Nanobody variants against ribosomal protein bS20

A leucine lies among lysines and arginines on a helical face of bS20, a protein of the bacterial small ribosomal subunit. This face is the target of the nanobody (VHH) examined here. Every structure and outcome below reflects a computed view of the interface, and none comes from a laboratory measurement.

Target sequence: MANTKSALKRVQISERNRLRNKAYKSAVRTLIKKCLVAVSAYGANPSPEGLESAQQALSEAYSKIDKAVKRNVLHRNNGARKKAGLAKALQKVSQAS

Starting binder: QVQLQESGGGLVQPGGSLRLSCAASGFTISNSTMSWVRQAPGEGREWVSGIIVRFGITDYADSVKGRFTIARDNVKNTLYLLMDSLKSDDTAVYYCAKNDFTYPDDDVDGFDSWGQGTQVTVSS

Co-folded model of the target and the binder:
């Protein structure tokens, strides 16, 4: 009886964690894509409004990446690489102009 | 139709070098993030390297950093992996994979398309 209840609880916890991790990973991916799209658009047609939009998207992606790291969905080194890569993308289109 | 075809694998001695190629058709690689992923016998798939093609932004797994170089040729629509200082642990089937426009990492759920793979064998 107790082993059966403990096993069922572990299955329920494992499934909850799987769904939570999937949701965080999906959200991180979505915000990274939005950021890279905004950066690409700014690089193609520079404007103060485009820069502000790209910077806002970068900030939103940073926030979600940091939350995913805090919740152990992403390793801290993985999160750091993602953030550095997004910043580098913005830097590259700003220099090419 | 999206197709990825790897080539350039083979048998090489430890410390040796190889250049892998991945010819892409059915899409333009500059609109994607491209990766190399490897699978040793009896192991899961291990992300090796990736590139955000439009920006030339690369990343590498720690196990290959400093030894492998990912590159692309947008005109030929081709991805490359230059492998130096090869070790027996690098023996695997190497796959080219396409992702949506994102940062490269080991999240295999995001890969849209895969090649057939090319065998790299490092042995004395």

Residues are numbered sequentially along each chain, without an antibody numbering scheme. Each variant is compared with the parent sequence, meaning the best design so far.

1. F55P edits the binder's CDR2 loop, where Phe55 rests against target Leu36, Val39, Ser40, Ala89 and Val93 and makes a backbone hydrogen bond to Lys92. Is the variant predicted to bind more tightly or more loosely than the parent sequence? Far more loosely. Pro55 keeps the hydrogen bond but reaches only Ala89, Lys92 and Val93, and binder Asp100 loses its salt bridge to target Lys33. Proline seems too small to span the patch.

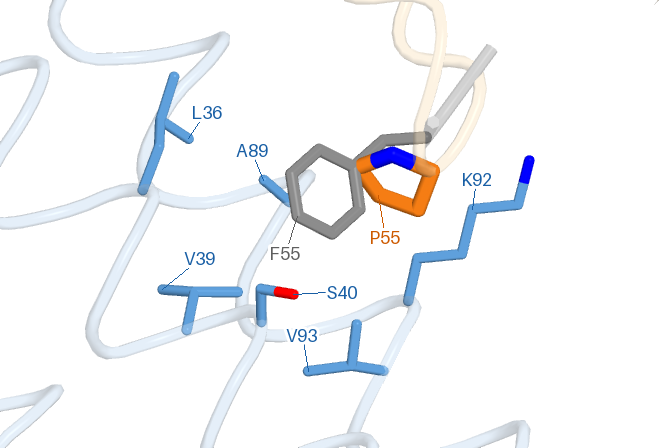
F55P, with the old side chain gray, the new one orange, and target Leu36, Val39, Ser40, Ala89, Lys92 and Val93 blue. Here and below, any dashes link polar atoms that lie close in one sampled model; the discussion ignores those that don't recur across predictions.

2. Y103F, D106L and G110D all fall in the binder's CDR3. Tyr103 lies against target Ile32, Arg81, Lys82 and Gly85, while Asp106 grazes target Asn78 and Gly110 grazes target Arg29. Is predicted binding preserved, improved or reduced? Reduced. Phe103 only brushes Arg81, Lys82 and Gly85, Leu106 has no lasting contact, and Asp110 stays at the fringe of Arg29. The tyrosine hydroxyl may help seat the ring, though the edits cannot be separated.

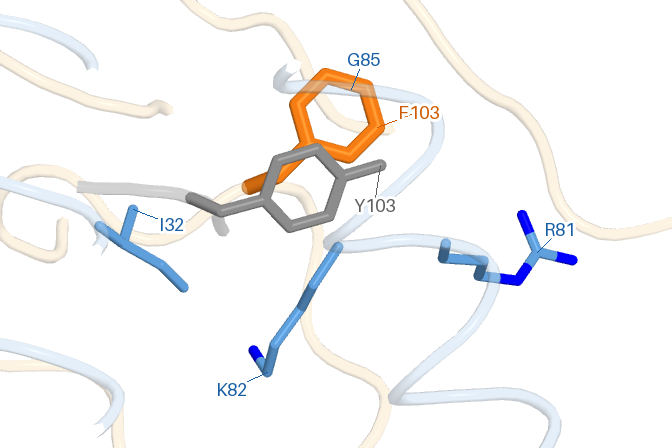
Y103F beside target Ile32, Arg81, Lys82 and Gly85.

3. Suppose F55S puts serine in place of the binder ring that covers target Leu36, Val39 and Val93. What would happen to binding? It would probably weaken greatly. No reliable placement on the target emerges, so there are no new contacts to read. A small polar side chain presumably leaves this hydrophobic patch uncovered.

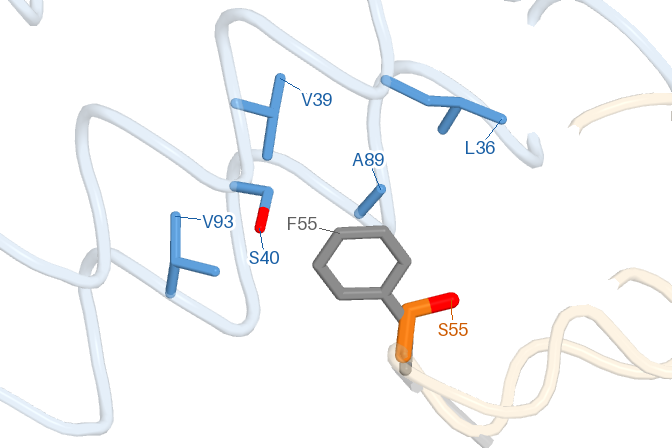
F55S, laid onto the parent's pose, with target Leu36, Val39, Ser40, Ala89 and Val93.

4. Y103Q replaces the binder tyrosine that meets target Ile32, Arg81, Lys82 and Gly85. What is the impact on predicted binding strength? It decreases. Gln103 keeps those neighbors except Arg81, which now touches binder Trp47 and Asp59. A flexible amide probably fits the long basic side chains here less well than a flat ring does.

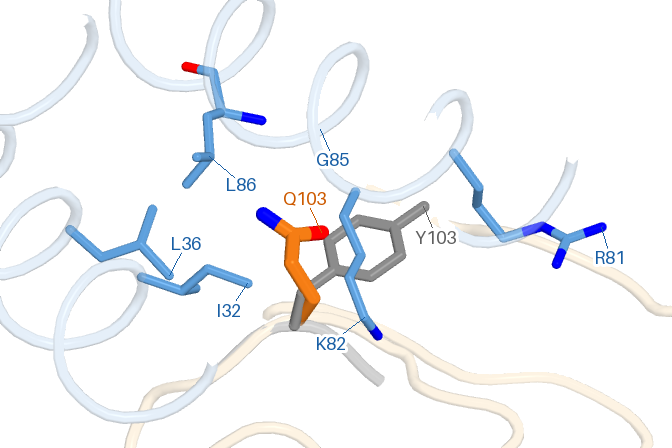
Y103Q among target Ile32, Arg81, Lys82 and Gly85.

5. Binder Asn99, in CDR3, forms a hydrogen bond with target Arg29. Would N99E disrupt binding? No, it is predicted to enhance it, and this variant becomes the parent sequence. Glu99 makes a salt bridge with Arg29, although binder Tyr103 slips away from target Ile32. Adding a negative charge opposite such a basic surface is the likely benefit.

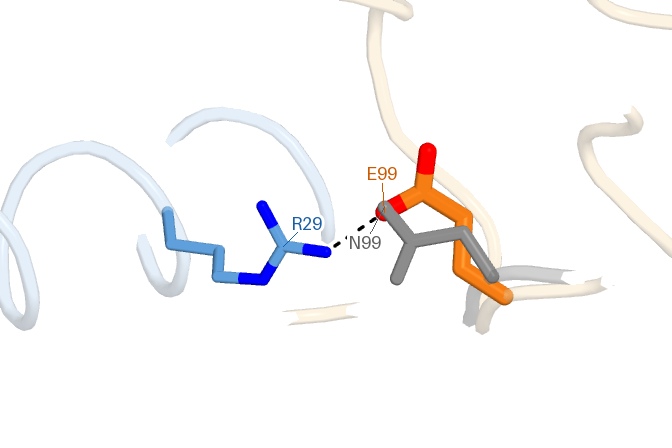
N99E next to target Arg29.

6. F55D puts an acid where binder Phe55 spans the patch around target Leu36 and Val93. Is the modelled variant a tighter or a looser binder? Much looser. It has no dependable bound position. Even with target Lys92 nearby, pressing a carboxylate against nonpolar side chains is probably costly, and the ring's packing is gone too.

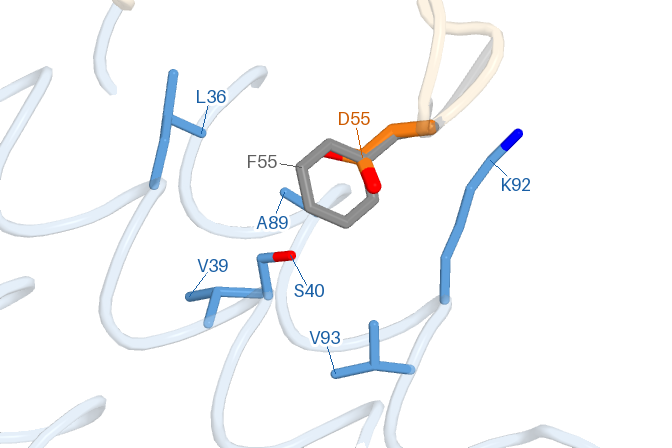
F55D, laid onto the parent's pose, with target Leu36, Val39, Lys92 and Val93.

7. F101I, Y103T and F111I remove aromatic rings from the binder's CDR3. Phe101 touches target Leu36 and Val37, Tyr103 touches target Arg81, Lys82 and Gly85, and Phe111 has no regular partner on the target. Is predicted binding preserved, improved or reduced? Improved, and all three edits enter the parent sequence. Ile101 keeps Leu36, Thr103 meets target Lys82, Gly85 and Leu86, and Ile111 remains unengaged. These contacts do not explain the gain, and no single edit can take the credit.

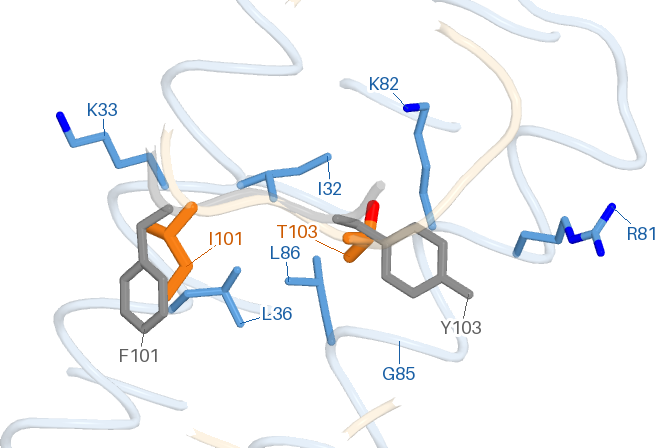
Y103T and F101I with target Ile32, Lys33, Leu36, Arg81, Lys82, Gly85 and Leu86.

8. Suppose F55P, T103E and D105P are introduced together. In the binder, Phe55 covers the hydrophobic patch, Thr103 sits against target Lys82, Gly85 and Leu86, and Asp105 forms a salt bridge with that same lysine. What would happen to binding? It would probably weaken sharply. The variant cannot be placed with confidence. F55P is damaging by itself in variant 1, and removing the Asp105 charge may add to the cost.

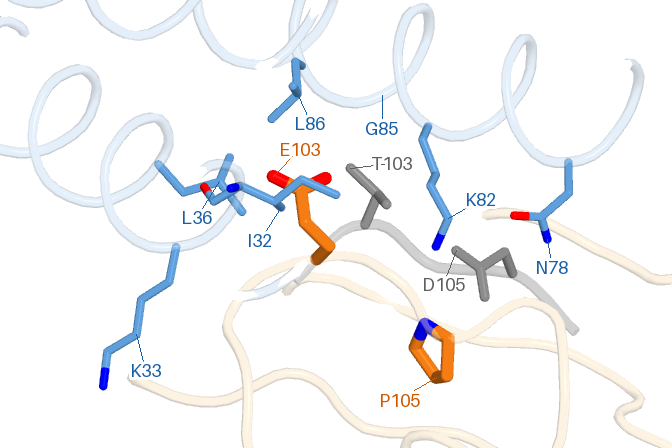
T103E and D105P, laid onto the parent's pose, near target Asn78, Lys82, Gly85 and Leu86.

9. R54I, I101F and T103F come as a set. Binder Arg54 grazes target Ser40, Ile101 touches target Leu36, and Thr103 touches target Lys82, Gly85 and Leu86. How does computed binding strength respond? It falls steeply. Ile54 still only grazes Ser40, Phe101 meets target Leu36 and Val37, and Phe103 meets target Ile32, Lys82 and Gly85. The packing looks reasonable and gives no clear cause for so large a drop.

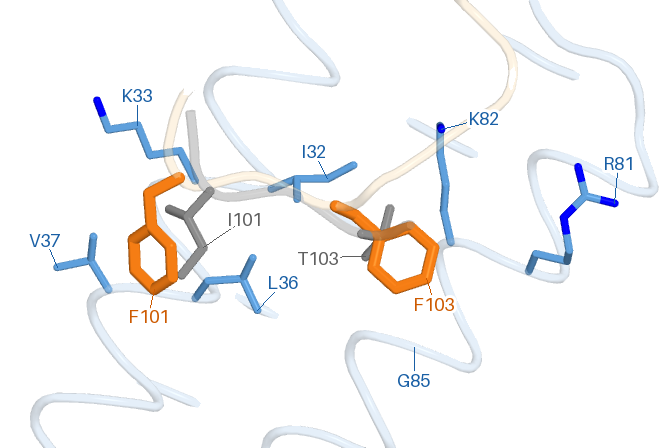
T103F and I101F with target Ile32, Leu36, Val37, Lys82 and Gly85.

10. Binder Thr103 lies against target Lys82, Gly85 and Leu86. Would T103Y disrupt binding? No, modelled binding strengthens, and tyrosine rejoins the parent sequence. Tyr103 trades Leu86 for target Arg81, binder Ile101 gains target Lys33, and binder Asp105 adds a hydrogen bond to target Asn78. The longer, polar-tipped ring probably suits this basic spot, which suggests that variant 7 gains despite its threonine.

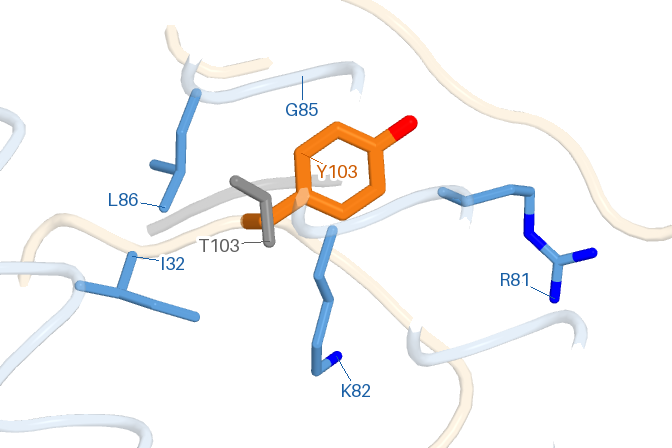
T103Y beside target Ile32, Arg81, Lys82, Gly85 and Leu86.

11. D107I replaces the binder's CDR3 aspartate that forms a salt bridge with target Arg29. Is the variant expected to be a tighter or a looser binder? Far looser. Ile107 finds no stable contact and the binder shifts, separating its Asp100 and Ile101 from target Lys33 and its Tyr103 from target Arg81. The charge pair appears to hold the loop in register.

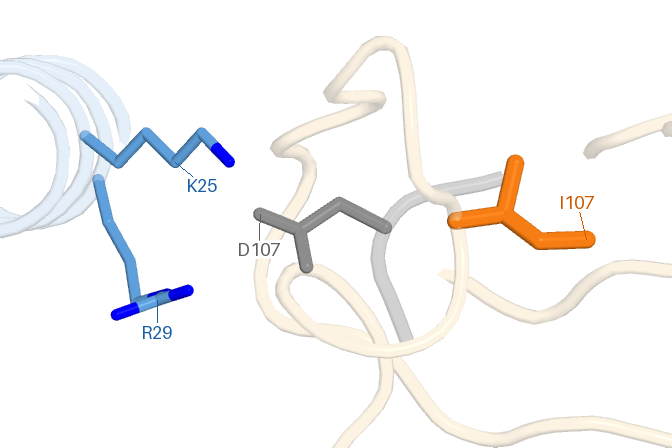
D107I near target Lys25 and Arg29.

12. Suppose T102R lengthens binder Thr102, a CDR3 residue that only skims target Arg29, Ile32 and Leu36. What would happen to binding? It would probably become much weaker. Arg102 presses against Arg29, and binder Asp105 loses its hydrogen bond to target Asn78. Repulsion between the neighboring positive charges is the likely cause.

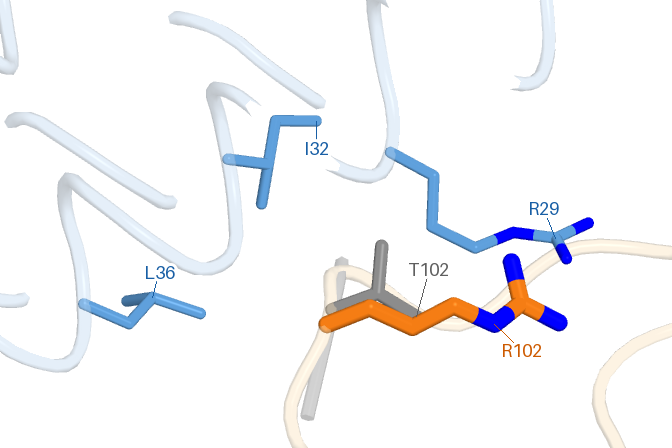
T102R with target Arg29, Ile32 and Leu36.

13. F55Y, D59A and D107G alter both contacting loops of the binder. Phe55 covers the hydrophobic patch, while Asp59 and Asp107 form salt bridges with target Arg81 and Arg29, respectively. What is the effect on predicted binding strength? It decreases greatly. No trustworthy bound arrangement appears. Removing both acids could account for that, so the effect of tyrosine at position 55 remains unknown.

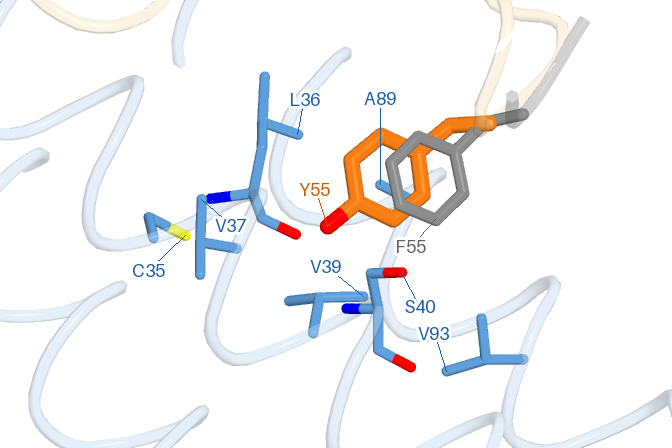
F55Y, laid onto the parent's pose, with target Leu36, Val39, Ser40, Ala89 and Val93.

14. Binder Ile52 touches target Leu36, Arg54 grazes target Ser40, and Tyr103 rests on target Arg81, Lys82 and Gly85. Would I52M, R54K and Y103F together disrupt binding? Yes, the prediction is severe disruption. The binder's position becomes uncertain. Altered packing at Leu36 or the missing hydroxyl could contribute, but this variant isolates neither.

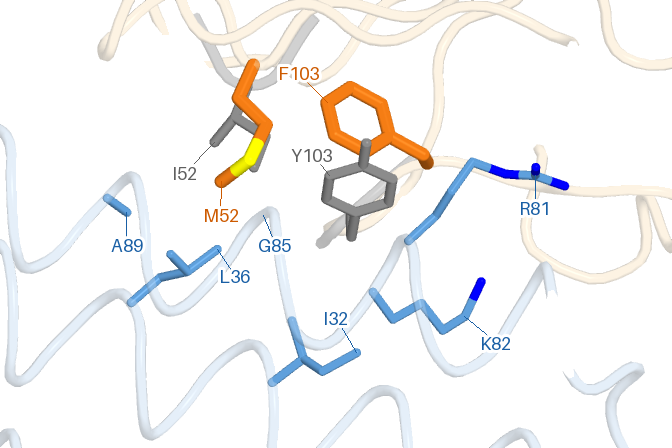
Y103F and I52M with target Ile32, Leu36, Arg81, Lys82, Gly85 and Ala89.

15. R54K alone changes the binder's CDR2 arginine at the edge of target Ser40. Is predicted binding tighter or looser? Neither: it roughly matches that of the parent sequence, which stays unchanged. Lys54 settles against Ser40 and keeps the positive charge. This tolerance points toward I52M, Y103F or the combination of edits as the trouble in variant 14.

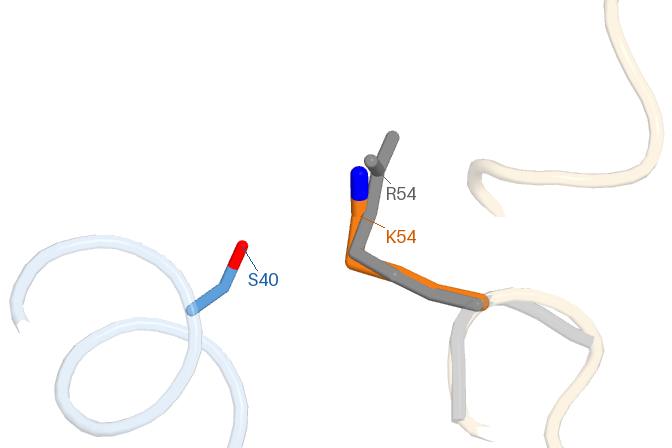
R54K next to target Ser40.

16. Y103K puts lysine where the binder's tyrosine meets target Arg81, Lys82 and Gly85. Is modelled binding preserved, improved or reduced? Greatly reduced. No convincing complex is predicted. The edit removes the ring and brings a positive charge toward Arg81 and Lys82, which probably repel it.

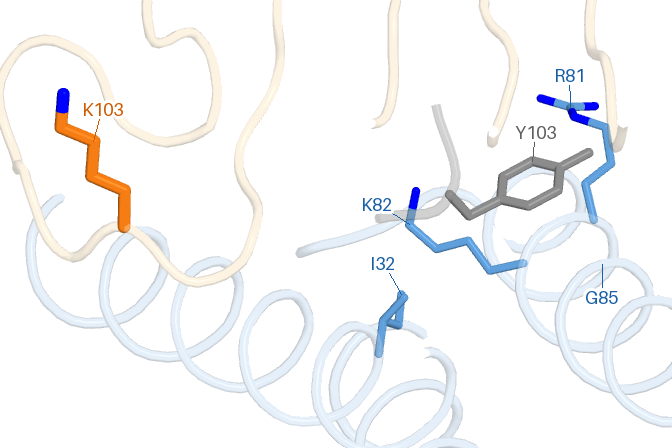
Y103K, laid onto the parent's pose, with target Ile32, Arg81, Lys82 and Gly85.

The best design overall is variant 10, which differs from the start by N99E, F101I and F111I. It is predicted to bind far better than the starting binder, and its interface is modelled with confidence.

Final binder: QVQLQESGGGLVQPGGSLRLSCAASGFTISNSTMSWVRQAPGEGREWVSGIIVRFGITDYADSVKGRFTIARDNVKNTLYLLMDSLKSDDTAVYYCAKEDITYPDDDVDGIDSWGQGTQVTVSS

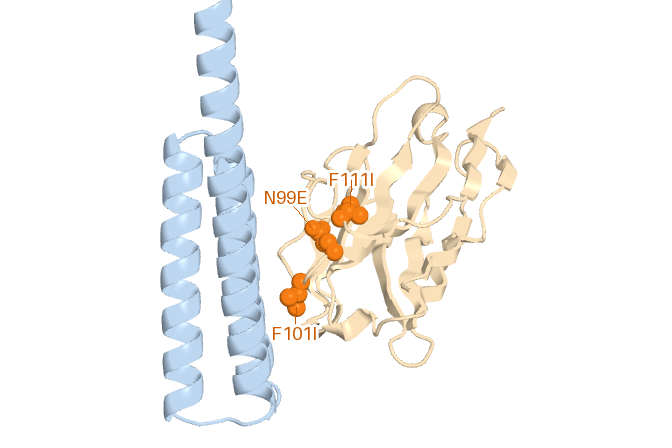
The whole final complex, with the target pale blue, the binder pale orange and the side chains changed by N99E, F101I and F111I as orange spheres.

The predictions favor a binder that combines a hydrophobic anchor with well-placed acids. In CDR2, Phe55 spans target Leu36, Val39, Ser40, Ala89 and Val93, flanked by binder Ile52 and Ile57. The binder's Asp59, Asp100, Asp105 and Asp107 pair with target Arg81, Lys33, Lys82 and Arg29, respectively, and the evidence is clearest for Asp107. Glutamate is also favored over asparagine at binder position 99, although its bridge to Arg29 is not among the final model's steady contacts.

At binder position 103, the predictions prefer tyrosine to glutamine, threonine or lysine. Isoleucines at 101 and 111 are supported only as a pair, and position 54 accepts arginine or lysine. The changes to avoid in the binder are proline or a small polar or acidic residue at 55, loss of the acid at 107, and a positive charge at 102 or 103, where it faces the target's own basic side chains.